User: The target is a lipocalin-like domain-containing protein from Bacteroidota.

Target sequence: MRGFGVFIVVMTTFISCNLSNKKQIENLKETGNNLEGTWKLVYGEIRENDSVVVRDLSKADFIKIINKSHFAFFNQKPKTSEGFYAGAGTYELKGEDYIETLEFIGADNLRNHKFPFKITIKGDSLIQTGLEEIKEAGLKRYIVEKYIRIGYENQINRLN

Starting nanobody, numbered sequentially along the chain: EVQLVESGGGVVQPGGSLRLSCAASGFTISFATMYWYRQAAGIERELIARIKPDGGTRYVDSVKGRFTISRDNSENTMYLQMNSLRAEDTGLYYCAAQLQIRAVGDDPDYWGQGTLVTVSS

Co-folded model of the target and the binder:
């Protein structure tokens, strides 16, 4: 009688673990539009004084890595280290309001500047827009940035 | 409105010296990486020197030891001191700026109009 009850408890524990893992995988599929991930820039636009300039992204790689509390970005040219730059910091997300605080940057006069952006996430697409304003620099321009999630589709397809 | 205005170009003999200036308006140069480019006739612009917001400098080998990039943040002006000038230094000299505030791409954001340097006897 006692040994039979132990086997039932072990079997119940095993079934519960399997259901928890399946539910975890299903939740990842249902939340495939979250902010966390690695994002590649595929479109950049700057609006300044009624002018619109579309960035030429054929000459550089720009990626953005976002975890639960921090962001980091990297810009690199394919054949030279000249023009490499990176930055990082913390963010706050409230609805579509995405506020970056730039904490790690090569120019120390940019450190701790806050940038109030708007974001929209639709599956593996991220759109980030907003005003880049640094009054001390005399800078005021509006940006539109569009990203795709790197590797996320391949991860999801392998699970399916 | 951002503007970059070069000055100080002219005609000089080989071995001579010139000092170029780049006066900036519409932004504060201490927030930007500032560049000097030159363009000889029929050739693409080439980067020759740059100065980062932290003061770090870099030069191409052909000008290293002869040219010195500097800036005066209180005057919002960048300089290029050119010594031991050679005939191959002849060309249009441009200043340029890149505001590395989450900016993307590989080219400077802003360009000056250029100032001509002629090294001839």
């Amino acid at each position: 009688m006692r040994g039979f009850g132990v086997f039932i408890v072990v079997m119940t524990t095993f079934i519960s673990c399997n259901l928890s893992n399946k539910k975890q995988i299903e939740n990842l599929k249902e939340t495939g539009n979250n902010l966390e991930g690695t994002w590649k820039l595929v479109y950049g636009e700057i609006r300044e004084n009624d002018s619109v300039v579309v960035r030429d992204l054929s000459k550089a790689d720009f990626i953005k890595i976002i975890n639960k509390s921090h962001f980091a970005f990297f810009n690199q040219k394919p054949k030279t280290s000249e023009g490499f730059y990176a930055g990082a910091g913390t963010y706050e997300l409230k609805g579509e309001d995405y506020i970056e605080t730039l904490e790690f940057i090569g120019a120390d006069n940019l450190r701790n500047h806050k940038f109030p952006f708007k974001i929209t996430i639709k599956g593996d697409s991220l759109i980030q827009t907003g005003l880049e304003e640094i009054k001390e620099a005399g800078l005021k321009r509006y940006i539109v940035e569009k990203y795709i999630r790197i590797g996320y589709e391949n991860q999801i397809n392998r699970l399916n | 409105e951002v503007q970059l205005v070069e000055s100080g170009g002219g005609v000089v003999q080989p071995g001579g010296s010139l000092r170029l200036s780049c006066a900036a308006s519409g932004f504060t140069i201490s927030f930007a990486t500032m560049y000097w480019y030159r363009q000889a006739a029929g050739i693409e612009r080439e980067l020759i020197a740059r100065i980062k917001p932290d003061g770090g400098t870099r030069y191409v080998d052909s000008v290293k030891g002869r040219f010195t990039i500097s800036r005066d943040n209180s005057e919002n002006t960048m300089y290029l001191q050119m010594n031991s000038l050679r005939a191959e230094d002849t060309g249009l000299y441009y200043c340029a700026a890149q505001l590395q505030i989450r900016a993307v791409g590989d080219d400077p954001d802003y360009w000056g109009q250029g100032t001509l340097v002629t090294v001839s006897s």

Reply: All structures and binding effects here are computed predictions, not measurements.

User: How would binding shift if the binder took on V104->L and Y110->F?

Reply: It would likely weaken. In the parent's CDR3, V104 rests against target L41, R55 and F62, while Y110 hydrogen-bonds to target E48. Leucine adds bulk and phenylalanine lacks the hydroxyl, but the mutant cannot be placed reliably, so its contacts offer no explanation.

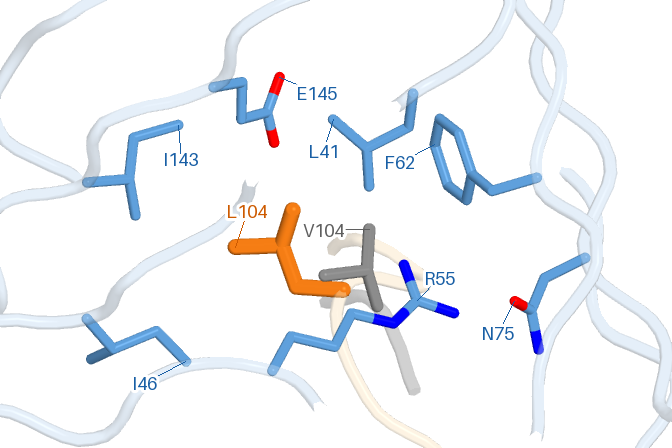
V104->L near target L41, R55 and F62, with the old side chain gray, the new one orange and target residues blue. These views use one predicted model apiece and draw its polar contacts as dashes; the text counts only contacts that most of the models share.

User: How should the F31->M mutant rank against the parent?

Reply: About level in predicted binding. In CDR1, F31 lies against target N109, L110, I134, E136 and A137. Methionine keeps only L110 and I134, which may be enough hydrophobic contact, and a backbone bond to target A137 passes from binder T28 to F27.

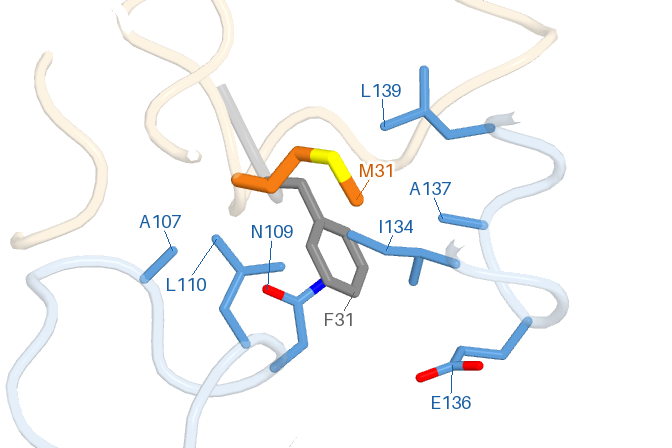
F31->M near target L110, I134 and A137.

User: Does F31->M paired with R50->W gain affinity?

Reply: No, predicted affinity is essentially unchanged. Binder M31 touches target L110 and A137. In CDR2, tryptophan gives up R50's salt bridge to target E82 and finds no lasting partner. That bridge seems dispensable, perhaps because binder R58 also pairs with E82.

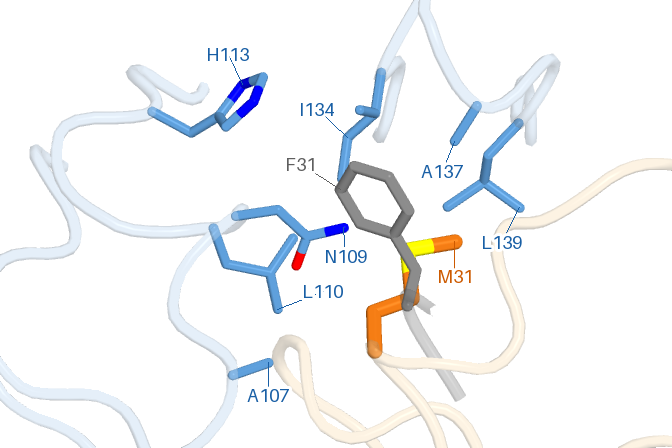
F31->M near target N109, L110 and A137.

User: Is it correct to say that D106->N outperforms the parent?

Reply: Yes, it is predicted to bind better, and it becomes the parent. In CDR3, D106 leans on target K77, whereas N106 hydrogen-bonds to the backbone of target V54 and D56. The amide can donate hydrogen bonds, which may help here, as may a new salt bridge from binder D107 to target K77.

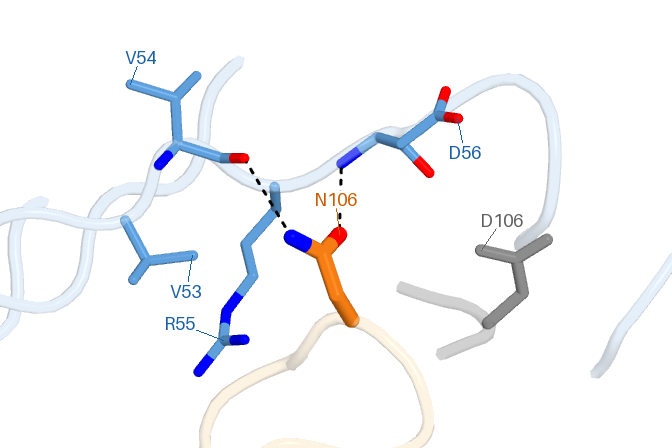
D106->N near target V54, R55 and D56, with the old binder laid onto the new pose.

User: What would A103->K do to binding?

Reply: It would probably weaken it. The backbone of A103 in CDR3 bonds to target E132. Lysine brings a positive charge close to target R55 and R141, so repulsion is a plausible cause. The bonds just gained by binder N106 and D107 also disappear.

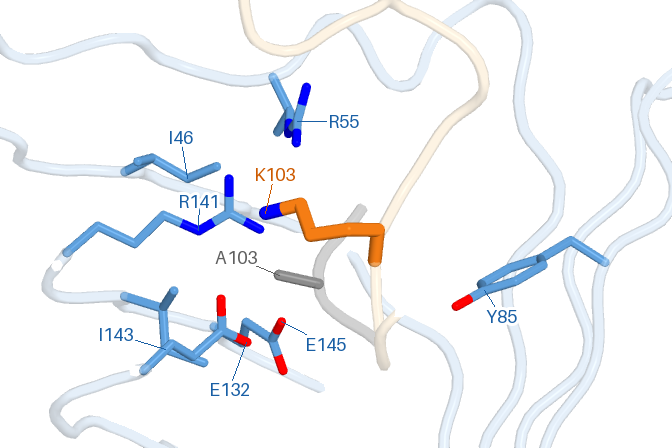
A103->K near target R55, E132 and R141.

User: Where does a mutant with T28->S and R102->G rank?

Reply: Above the parent in predicted binding, so both swaps carry forward. In CDR1, S28 keeps the backbone bond to target A137 but loses the bond to E136. In CDR3, R102 forms salt bridges with target E100, E132 and E145, though close to positive K64; glycine trades these for a backbone bond to target Y85. The loop may settle better without the long side chain, but neither swap is tested alone.

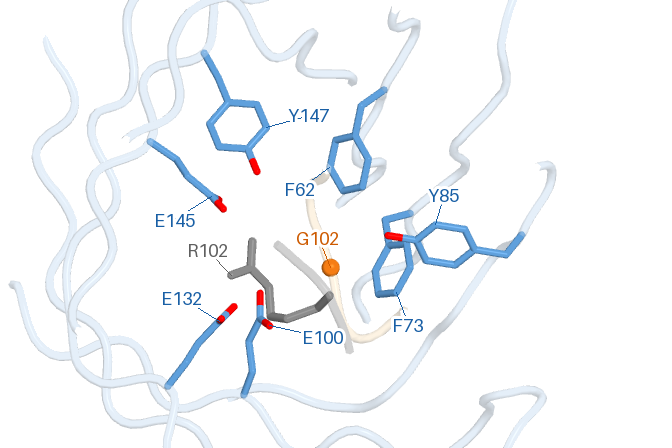
R102->G near target Y85, E100, E132 and E145.

User: Is G105->P a gain-of-affinity swap?

Reply: No, it reduces predicted affinity. Binder G105 only grazes the target, while proline presses against target R55 and L57. However, binder A103 loses its backbone bond to target R55, and binder I101 loses target E132. Proline's rigid ring may distort the loop.

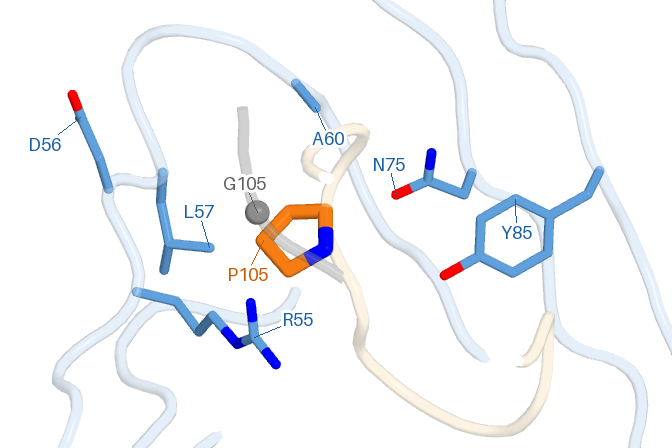
G105->P near target R55, D56 and L57.

User: Does V104->T with Y110->F outperform the parent?

Reply: No, it is predicted to underperform. Binder T104 replaces valine's packing against target Y85 with hydrogen bonds to Y85 and R55. Binder Y110 bonds to target E48 and R141 and contacts L139, whereas F110 merely brushes E48. The missing hydroxyl is a likely cost, though threonine may contribute.

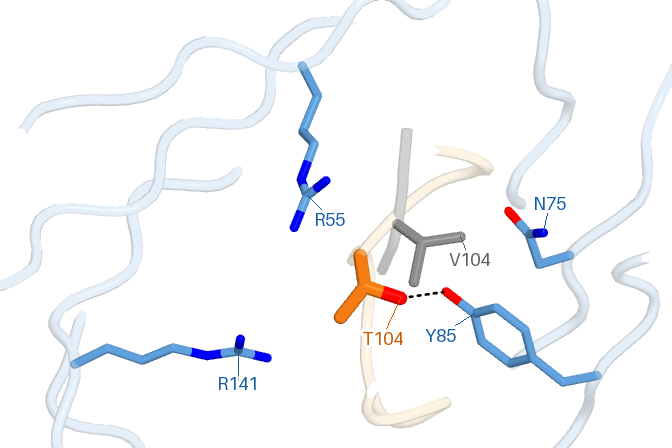
V104->T near target R55, N75 and Y85.

User: How would binding shift with S30->L and Y110->D?

Reply: It would likely weaken. Binder position 30 bonds to target N109 through its backbone with either side chain. Binder D110 holds none of tyrosine's contacts, and the pose shifts. Aspartate is probably too short, and its charge poorly suited to target E48.

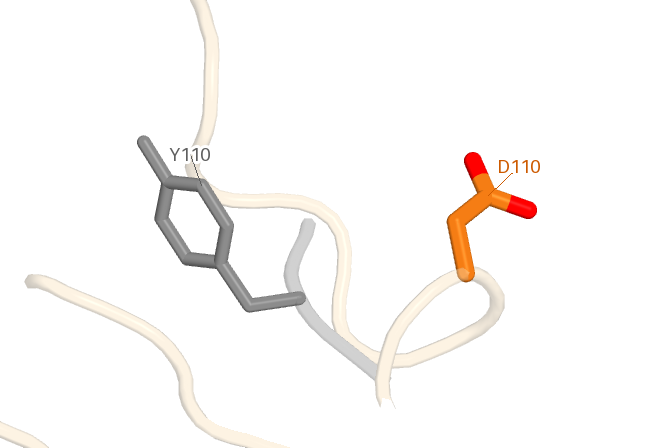
Y110->D, with the old binder laid onto the new pose and no target residue close enough to draw.

User: How should S30->T with R58->G rank?

Reply: Below the parent in modelled binding. Binder T30 still hydrogen-bonds to target N109, but glycine in CDR2 removes R58's salt bridge to target E82. That loss, or a looser backbone, could explain the drop, although the two swaps are not separated.

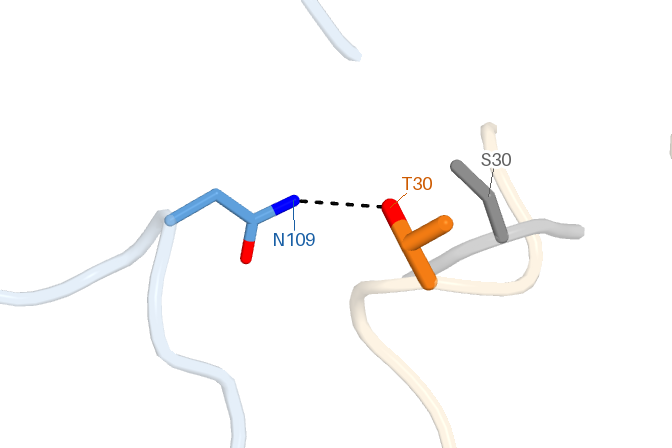
S30->T beside target N109.

User: Do S28->K and Y110->D together raise affinity?

Reply: No, computed affinity falls. Binder K28 keeps serine's backbone bond and packing with target A137. Binder D110 loses target E48, R141 and L139 and only skims V53. The pose shifts again, suggesting that tyrosine helps hold the binder in place.

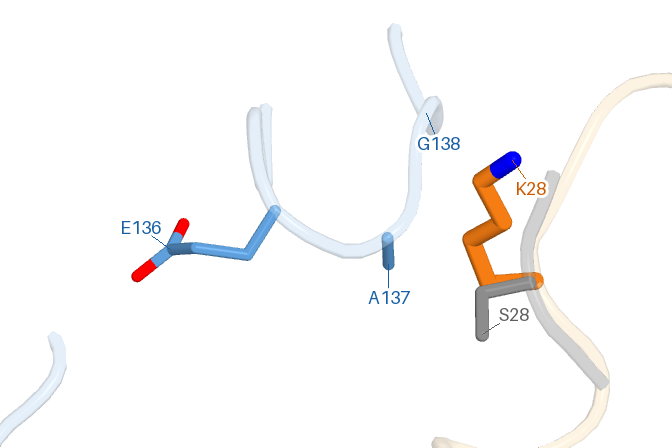
S28->K near target E136, A137 and G138.

User: Is it fair to say that S28->M with Q100->F beats the parent?

Reply: No, it is expected to bind less well. Binder M28 preserves the contacts with target A137, and F100 in CDR3 adds target G83 to glutamine's contact with Y85. The larger ring may displace the loop, since binder V104, N106 and Y110 lose packing against target Y85, D56 and L139, respectively.

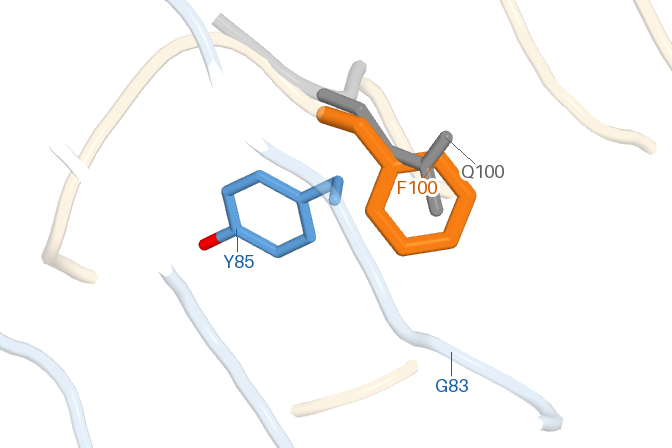
Q100->F near target G83 and Y85.

User: How would binding respond to I101->Q?

Reply: It would probably weaken greatly. In CDR3, I101 nestles among target L102, L110, E132 and I134, while glutamine keeps only L110. A polar amide seems a poor match for this mostly hydrophobic patch.

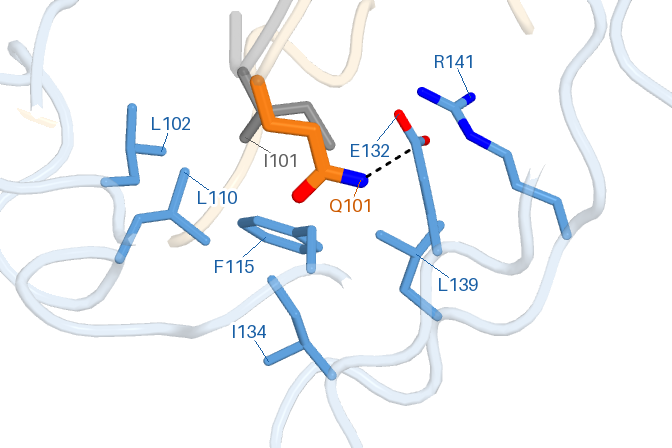
I101->Q near target L102, L110, E132 and I134.

User: Where does F27->L with N106->D rank?

Reply: Above the parent in predicted binding, and both swaps are kept. In CDR1, either residue at 27 makes only glancing contact with target A137. Binder D106 retains most of asparagine's hydrogen bonds and adds packing against target L57 and S58, despite the like charge of target D56. The contacts do not clearly explain the gain. This reverses the earlier D106->N, so either the preference has changed with the surrounding loop or L27 supplies the benefit.

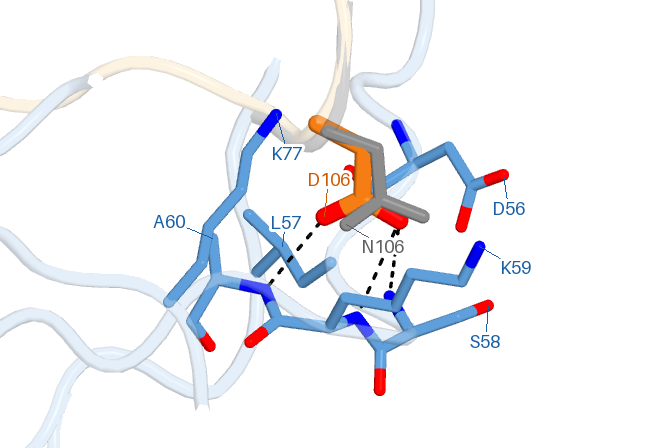
N106->D near target D56, L57, S58 and K59.

User: Is Q100->D with V104->S a gain in affinity?

Reply: No, predicted affinity stays about the same. Both new binder residues lie against target Y85, as the old ones do, so small polar side chains appear tolerable in this pairing.

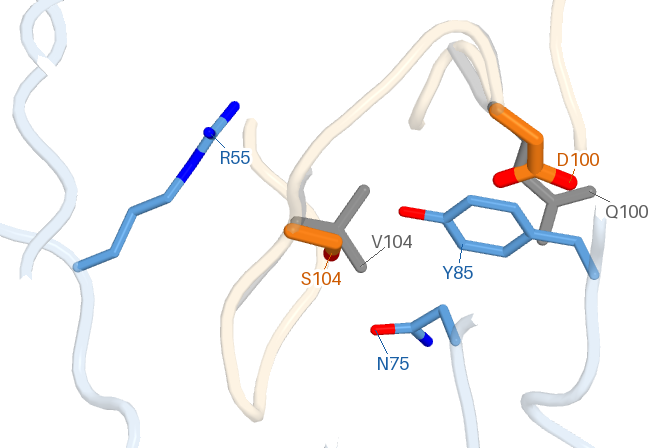
V104->S and Q100->D near target R55, N75 and Y85.

User: Does V104->I with Y110->A outperform the parent?

Reply: No, its predicted binding is far weaker. Binder I104 stays against target Y85 and adds backbone bonds, but A110 loses tyrosine's hold on target E48, R141 and L139. Binder I101 also slips from target E132 and I134. Removing the tyrosine is the likelier cause, though isoleucine may share the cost.

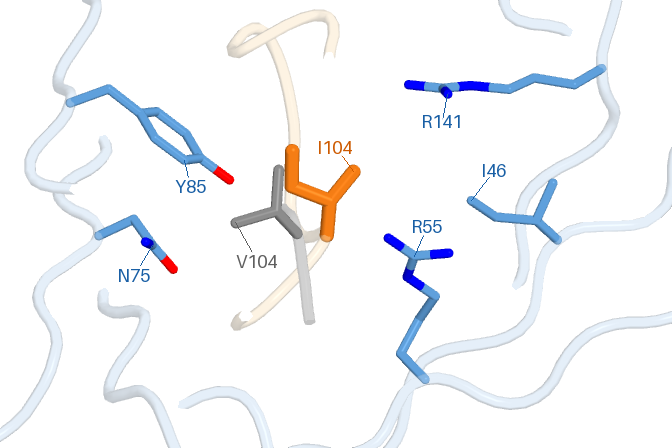
V104->I near target R55, Y85 and R141.

User: Which design ranks highest overall, and what does this target want from a binder?

Reply: The best carries F27->L, T28->S and R102->G, with position 106 back at aspartate, and is predicted to bind far better than the start, with a confidently modelled interface.

Its sequence: EVQLVESGGGVVQPGGSLRLSCAASGLSISFATMYWYRQAAGIERELIARIKPDGGTRYVDSVKGRFTISRDNSENTMYLQMNSLRAEDTGLYYCAAQLQIGAVGDDPDYWGQGTLVTVSS

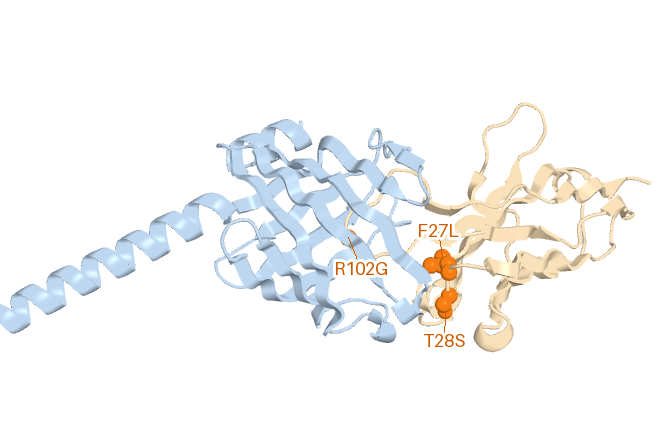
The final complex, with the target pale blue, the binder pale orange and side chains that differ from the start as orange spheres.

The predictions favor an interface carried mainly by CDR3. Binder position 101 needs a hydrophobic side chain such as isoleucine against target L110 and I134. Position 110 favors tyrosine, bonding to target E48 and R141; every mutant replacing it ranks lower, though each carries a second swap. Small residues suit binder positions 102, 103 and 105, while aspartate or asparagine at 106 engages the target loop from D56 to A60.

Outside CDR3, the predictions favor phenylalanine or methionine at binder 31, backbone bonds from binder 28 and 30 to target A137 and N109, and probably binder R58 paired with target E82. In the binder, they argue against a polar residue at 101, positive charge at 103, proline at 105 and, less certainly, a bulky ring at 100.